Biochemist: The target is a cyclase/dehydrase from Betaproteobacteria.

Target sequence: MQVRRSALVARPASHLFDLIEGAEHYPAFLPWCAGATILVRDDSVVSADISIRFKGMGFEIRTRNPKRRPEFMAIYLERGPFRRFYGEWQLKVLAEDACKVNFLLDYEFDSAVMTRMAGPVFDKIADKLVDAFVQRAIDVPPPVLAPTAPAEAPRAPDADWPPP

Starting nanobody: QVQLQESGGGLVQPGGSLRLSCAASGFTINRAPLRWYRQAPGEEREFVAFISWSEDFTNYADSVKGRFTISRDNGKNTLYLQMNSLKPEDTAVYFCVAQFGVYDRSWGQGTQVTVSS

Structure prediction before any mutation:
């Protein structure tokens, strides 16, 4: 299953990126998110455990997300009921207060039972994910998240970028 | 079986250009992020260029930025590295790499590039 979504957003790219990166806040505005715990966070990566719940069922995933604020975040899976799971967030700065967001996700559940029972609901969650973050960006004012300050924090020469 | 095969290396003078190709089989190149690495004799492997799975994001090592361009042709299932303004310090074996998971990478065999007068 592949999900590809785009939106033009009247918000700074850094604002939208920080909402996406802030997985610990997902339960506040994503109805399917029962909880999220940050395992690792630094300038180049964020890793989290995320509890997904819907219609009396659920599962947990562990993600590892290499990133370059505000433009790019990859999504790798370390744990979860998937045979295959990879995604990308890409944000293009269009103006100081506008960006284009692209979201890509490719996934396959690791069993026919999970595909049948969880697949249709998870397909909807993934398909609506951009709209959910766009709506959150509207609901949370940009001045709290400080616009665009050091978008070019010094990048060390990457021996292995994005890092594993 | 995933396989990556580099070609297009050779001997070139300083200031010259080469285009490296990496033919992929066993997977579709638009389903994984792709990279070029290089290794000079006696040195560790060095990152050169990255192209995301999505269409618009690329990244380069500072030493090649502005001179090298990573691209792909999904119809030919092939990754490219266009190398311009070559310098002696670009002399290395160049490898293409596909990443399928956090620790799951497939490497090509490499192609030699030699820049010398």
């Amino acid at each position: 299953m592949q999900v590809r979504r785009s939106a033009l957003v009247a918000r700074p790219a850094s604002h939208l990126f920080d909402l996406i990166e802030g997985a610990e806040h997902y339960p506040a505005f994503l109805p399917w998110c029962a909880g999220a715990t940050i395992l690792v966070r630094d300038d180049s990566v964020v890793s989290a455990d995320i509890s997904i719940r819907f219609k009396g069922m659920g599962f947990e995933i562990r993600t590892r997300n290499p990133k370059r604020r505000p433009e790019f975040m990859a999504i790798y899976l370390e744990r979860g009921p998937f045979r295959r799971f990879y995604g990308e967030w890409q944000l293009k700065v269009l103006a100081e207060d506008a960006c284009k967001v692209n979201f890509l996700l490719d996934y396959e559940f690791d069993s026919a039972v999970m595909t049948r029972m969880a697949g249709p609901v998870f397909d909807k969650i993934a398909d609506k994910l951009v709209d959910a973050f766009v709506q959150r960006a509207i609901d949370v004012p940009p001045p709290v998240l400080a616009p665009t300050a050091p978008a070019e924090a010094p990048r060390a020469p990457d021996a292995d970028w994005p890092p594993p | 079986q995933v396989q990556l095969q580099e070609s297009g290396g050779g001997l070139v003078q300083p200031g010259g250009s080469l285009r490296l190709s990496c033919a992929a089989s066993g997977f579709t190149i638009n389903r994984a992020p792709l990279r070029w690495y290089r290794q000079a004799p006696g040195e560790e492997r060095e990152f050169v260029a990255f192209i995301s799975w999505s269409e618009d994001f690329t990244n380069y090592a500072d030493s090649v930025k502005g001179r090298f361009t990573i691209s792909r042709d999904n119809g030919k299932n092939t990754l490219y590295l266009q190398m311009n303004s070559l310098k002696p310090e670009d002399t290395a074996v160049y490898f293409c790499v596909a990443q399928f998971g956090v620790y799951d990478r497939s490497w090509g065999q490499g192609t030699q590039v030699t820049v010398s007068s």

None of these binders has been made or assayed; structures and outcomes alike are predictions.

Round one pairs S52L in the binder's CDR2 with R105S in CDR3. S52 rests against target F72, and R105 grazes target P164. Does the pair improve binding, or is it a liability?

Structural biologist: It's predicted to be a serious liability. No reliable pose emerges, so the new contacts are unknown. Leucine may crowd a serine-sized space, but either change could be responsible.

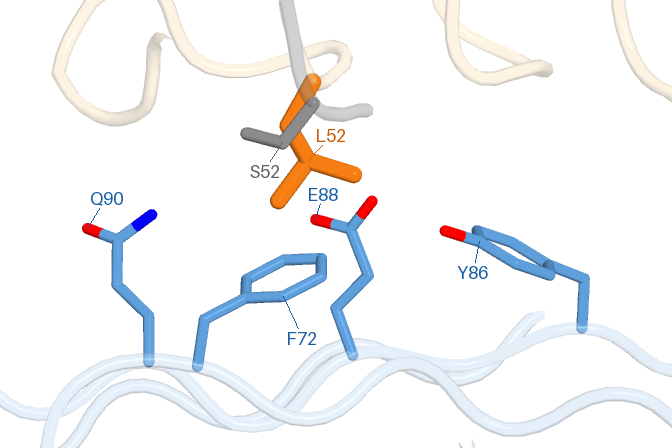
S52L overlaid on the parent's pose near target F72, Y86 and E88, with the old side chain gray, the new one orange and target residues blue. Each close-up shows one of several predicted models, with close polar atoms joined by dashes; some don't hold up in repeat predictions, and the text doesn't count them.

Biochemist: In CDR2, F50 lies against target F72, W161 and P162, S52 touches F72, and D56 forms a salt bridge with target K92. What happens with F50I, S52T and D56L?

Structural biologist: Predicted binding deteriorates sharply, and the binder can't be placed with confidence. Losing an aromatic ring and a charge pair could both matter.

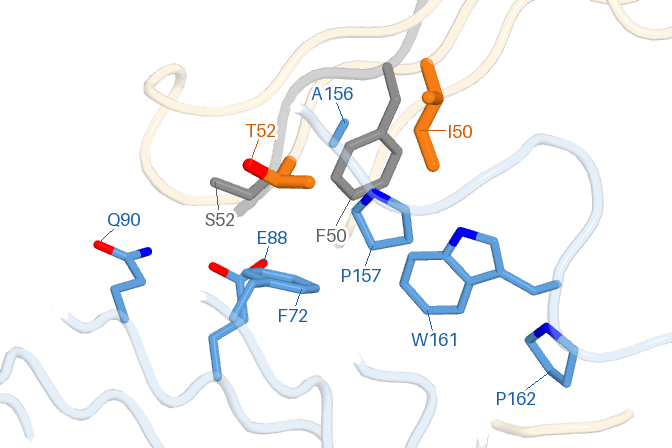
F50I and S52T near target F72, W161 and P162.

Biochemist: Is F50I alone, removing that ring from target F72, W161 and P162, likely to hurt?

Structural biologist: Yes, it's predicted to hurt badly, again leaving no dependable pose. Branched isoleucine probably can't replace a broad, flat ring among those aromatic and proline side chains.

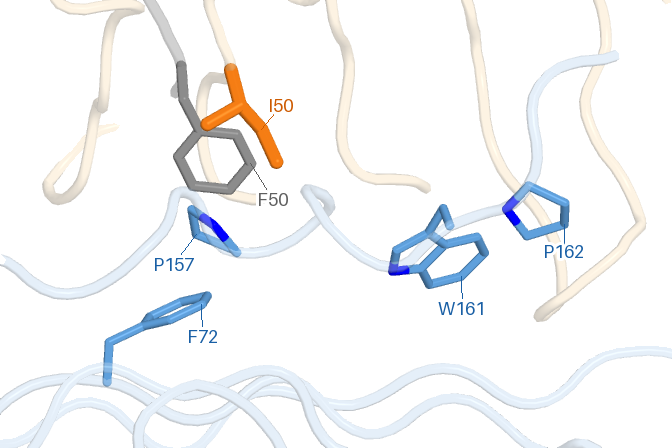
F50I beside target F72, W161 and P162.

Biochemist: R105M replaces the CDR3 arginine that grazes target P164. Does it bind less or more avidly than the parent?

Structural biologist: About equally, by prediction, so it isn't kept. Methionine settles against P164, but that nonpolar contact apparently brings little net gain.

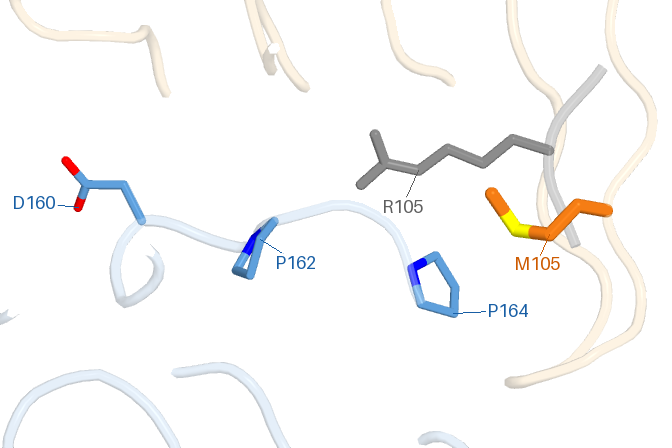
R105M near target D160, P162 and P164.

Biochemist: Next come V102T and R105F in CDR3. V102 sits against target R64, Y76 and E78, while R105 skims P164. Stronger or weaker?

Structural biologist: Weaker, in the prediction. T102 still touches target E78 and hydrogen-bonds to the L77 and E78 backbone, but loses the packing against R64 and Y76. F105 meets target P163, and binder F50 loses target P162. The new contacts may not repay the lost packing.

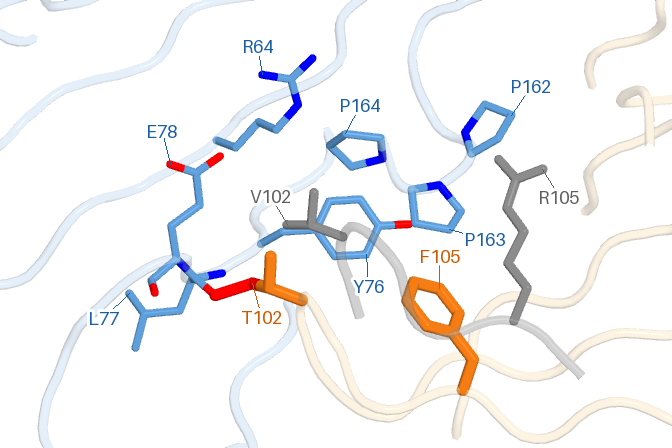
V102T and R105F with target R64, Y76, E78 and P163.

Biochemist: Would S52Y, at the CDR2 serine beside target F72, hurt how this binder sticks?

Structural biologist: Yes, it's predicted to hurt greatly, with no trustworthy pose. Together with the leucine and threonine variants, this suggests little room at position 52.

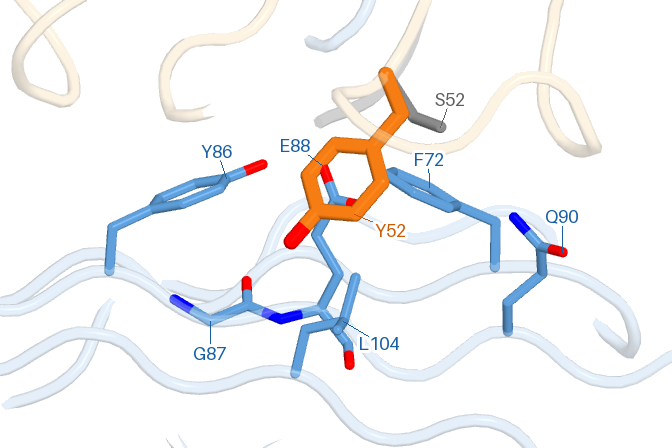
S52Y overlaid on the parent's pose near target F72, Y86 and E88.

Biochemist: The parent is still the starting design. In CDR1, R31 sits near the like-charged target R84 and A32 has no stable contact; in CDR3, G101 brushes target Y76. Are R31K, A32I and G101R an improvement or a liability?

Structural biologist: A large predicted improvement, and this becomes the parent. K31 forms a salt bridge with target D106 and a hydrogen bond with Q2. R101 hydrogen-bonds to the backbone of target R83, and binder Y103 gains packing and a hydrogen bond with target E78. I32 makes no lasting contact. The added polar links plausibly help, though no single change can take the credit.

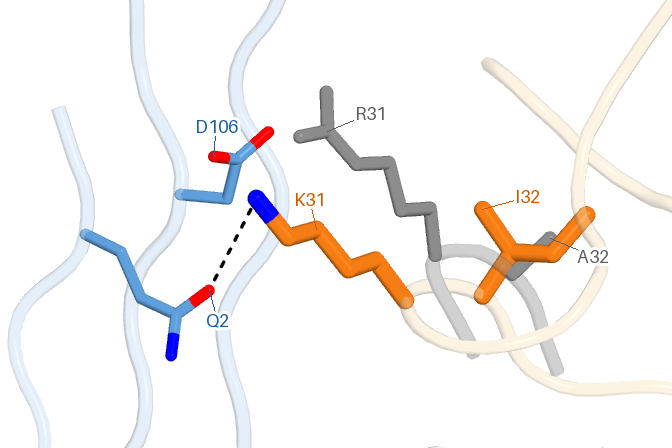
R31K and A32I with target Q2 and D106.

Biochemist: In CDR3, Q99 leans on target Y76, and V102 on R64, Y76 and E78. What happens when the binder carries Q99Y and V102G?

Structural biologist: Binding is expected to deteriorate severely, and no convincing pose appears. Glycine removes valine's packing surface and may loosen the loop, while tyrosine might crowd target Y76.

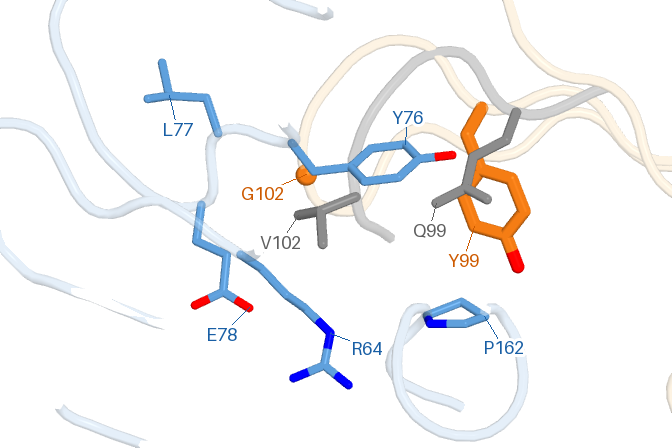
Q99Y and V102G near target R64, Y76 and E78.

Biochemist: N59 in CDR2 hydrogen-bonds to target R68. Is N59G likely to hurt the interaction?

Structural biologist: Yes, the predicted loss is large. G59 loses that bond and only brushes target W161. The links from binder K31 to target D106 and binder R101 to target R83 also disappear, so N59 may help seat the whole binder.

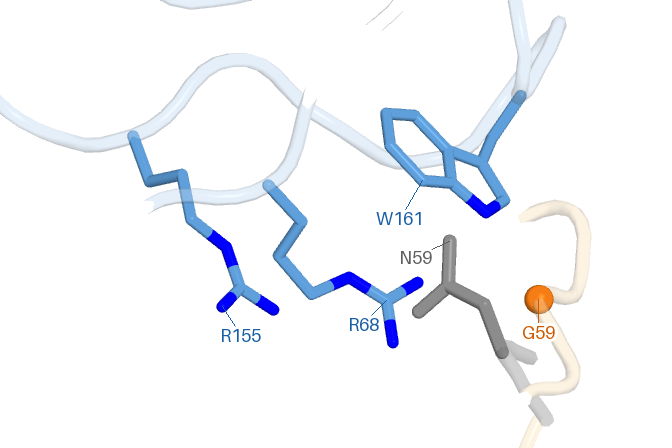
N59G near target R68, R155 and W161.

Biochemist: R35 in CDR1 touches target P162, and F57 in CDR2 covers target R68, E71 and F72. With R35S and F57V, is binding less or more avid than the parent's?

Structural biologist: Much less avid, as modelled. S35 has no stable contact, and V57 touches target F72 and Q90 but leaves R68 and E71. Binder S54 also loses its backbone hydrogen bond to target E88. Valine may be too small to span the patch, though it isn't tried alone.

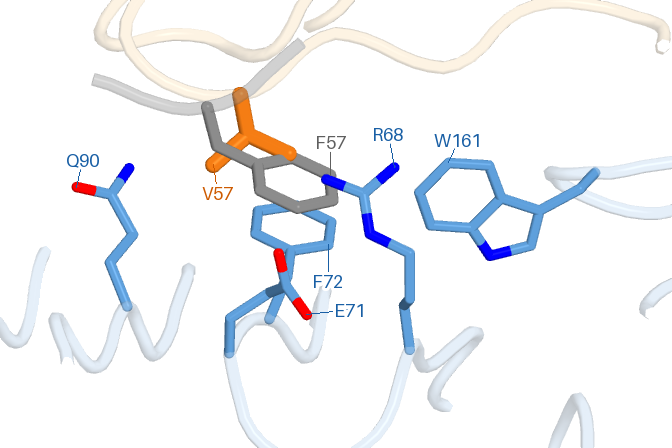
F57V among target R68, E71, F72 and Q90.

Biochemist: Now R35S comes with Y103N in CDR3. R35 touches target P162, and Y103 both packs against and hydrogen-bonds to target E78. Stronger or weaker?

Structural biologist: Stronger, by prediction, and both changes carry forward. S35 just grazes P162 and N103 has no steady partner, so their own contacts don't explain it. Elsewhere, binder framework residue F47 gains target D158, and binder R101 hydrogen-bonds to the backbone of target F82, perhaps reflecting a better seating. This also points to F57V as the likelier problem in the previous round.

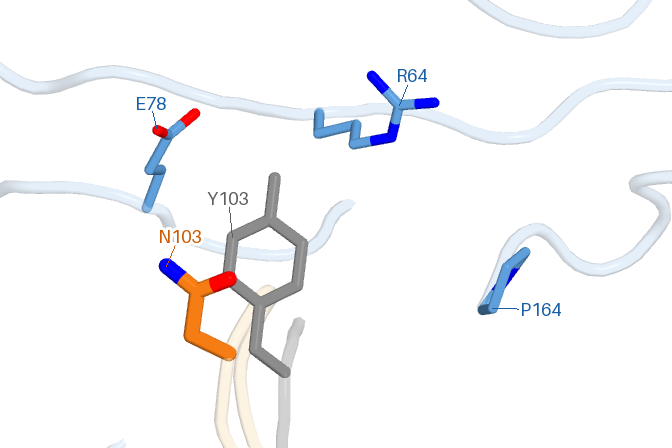
Y103N with target R64, E78 and P164.

Biochemist: P33 in CDR1 rests on target Y76 and Y86, and F57 in CDR2 on target R68, E71, F72 and W161. Would P33Y with F57I hurt?

Structural biologist: Yes, heavily, according to the prediction, which offers no reliable pose. Tyrosine may be too bulky at 33, and isoleucine may cover too little at 57.

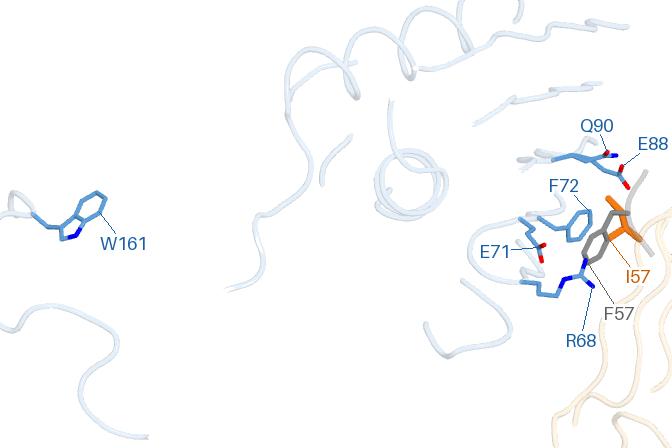
F57I near target R68, E71, F72 and W161.

Biochemist: Take P33I in CDR1 with S52T and N59D in CDR2. P33 contacts target Y76 and Y86, S52 meets F72, and N59 bonds to target R68 while touching W161. Improvement or liability?

Structural biologist: A major predicted liability, with the binder's placement uncertain. Aspartate might seem suited to R68, but its effect can't be separated from possible crowding by branched side chains at 33 and 52.

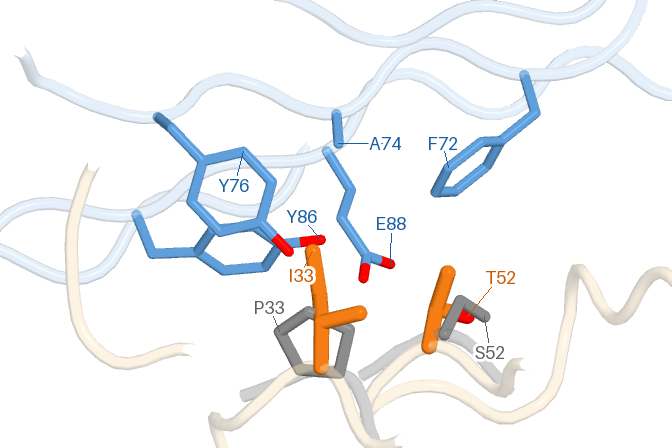
P33I and S52T overlaid on the parent's pose near target F72, Y76 and Y86.

Biochemist: What happens with K31R, F57I and R101G, one in each CDR? K31 pairs with target D106 near R84, F57 covers target R68, E71, F72 and W161, and R101 bonds to the target's F82 backbone.

Structural biologist: Computed binding falls steeply. R31 keeps the salt bridge, but I57 retains only F72, and G101 loses the backbone bond and merely skims target Y76. Binder F47 loses target D158, and binder S54 its bond to target E88. The contacts implicate 57 and 101 more than 31.

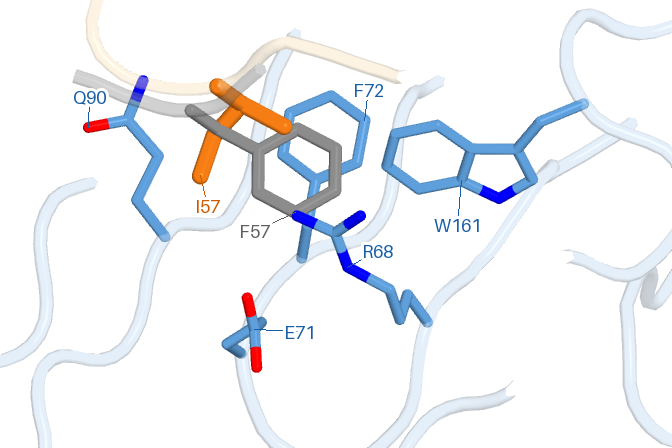
F57I beside target R68, E71, F72 and W161.

Biochemist: K31 in CDR1 pairs with target D106. In CDR2, S54 hydrogen-bonds to target E88 and Q90, and D56 touches Q90 and bonds to it through its own backbone. Are K31L, S54R and D56Q likely to hurt?

Structural biologist: Yes, they're predicted to hurt a great deal. L31 touches target Q2 but cannot form the salt bridge, R54 approaches the positive target R4, and Q56 has no stable contact. Binder W53 also loses Q2. Lost attraction and added repulsion probably combine.

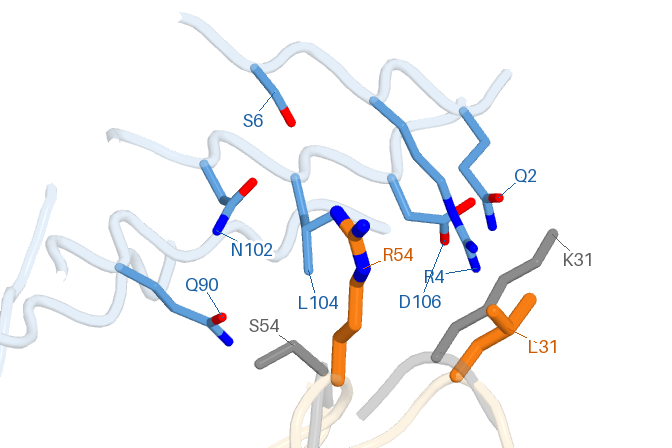
K31L and S54R with target Q2, R4, Q90 and D106.

Biochemist: P33A trims the CDR1 proline lying against target Y76 and Y86. Does that variant bind less or more avidly than the parent?

Structural biologist: More avidly, by prediction, and it's kept. A33 only lightly touches target Y76, Y86 and E88, while binder F47 gains packing against target D160. The local contacts don't explain the gain; a smaller residue or freer backbone may let the binder settle better. That would fit the poor showing of the variants with tyrosine or isoleucine here.

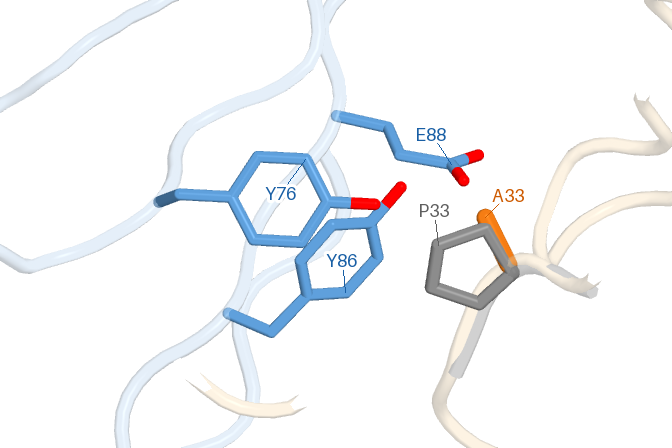
P33A near target Y76, Y86 and E88.

Biochemist: Which design comes out best overall?

Structural biologist: That one, carrying R31K, A32I, P33A, R35S, G101R and Y103N. It is predicted to bind far better than the start, with a confidently modelled interface.

Final sequence: QVQLQESGGGLVQPGGSLRLSCAASGFTINKIALSWYRQAPGEEREFVAFISWSEDFTNYADSVKGRFTISRDNGKNTLYLQMNSLKPEDTAVYFCVAQFRVNDRSWGQGTQVTVSS

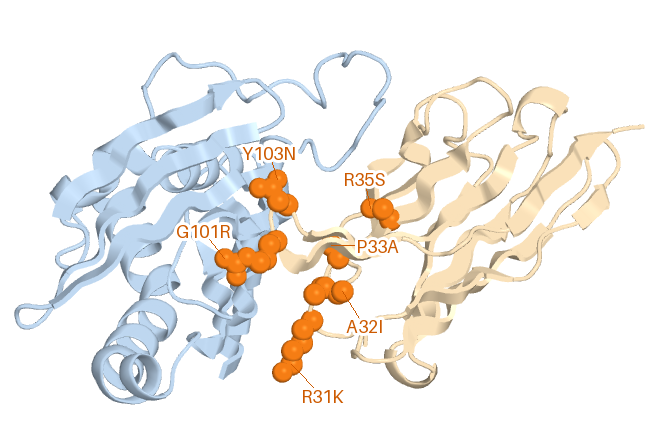
The final complex, with the target pale blue, the binder pale orange and side chains that differ from the start as orange spheres.

Biochemist: What does this target want from a binder?

Structural biologist: The predictions favor an aromatic core, with binder F50 and F57 against target F72 and W161. Binder W53 lies across target Y86, E88 and L104, and framework Y37 and F47 hold the target loop around D160, though those three are never varied.

Around that core, they favor a positive residue at binder position 31 for target D106, asparagine at 59 for target R68, serine at 54 for target E88 and Q90, arginine at 101 to reach the target backbone, and valine at 102 against target Y76. Small residues suit 33 and 52, while 105 tolerates methionine. Several of these preferences rest on combined changes, as do serine at 35 and asparagine at 103.

They disfavor aliphatic replacements for the rings at 50 and 57, added bulk at 33 or 52, glycine at 59 and, less certainly, glycine at 102 or a positive charge at 54 facing target R4.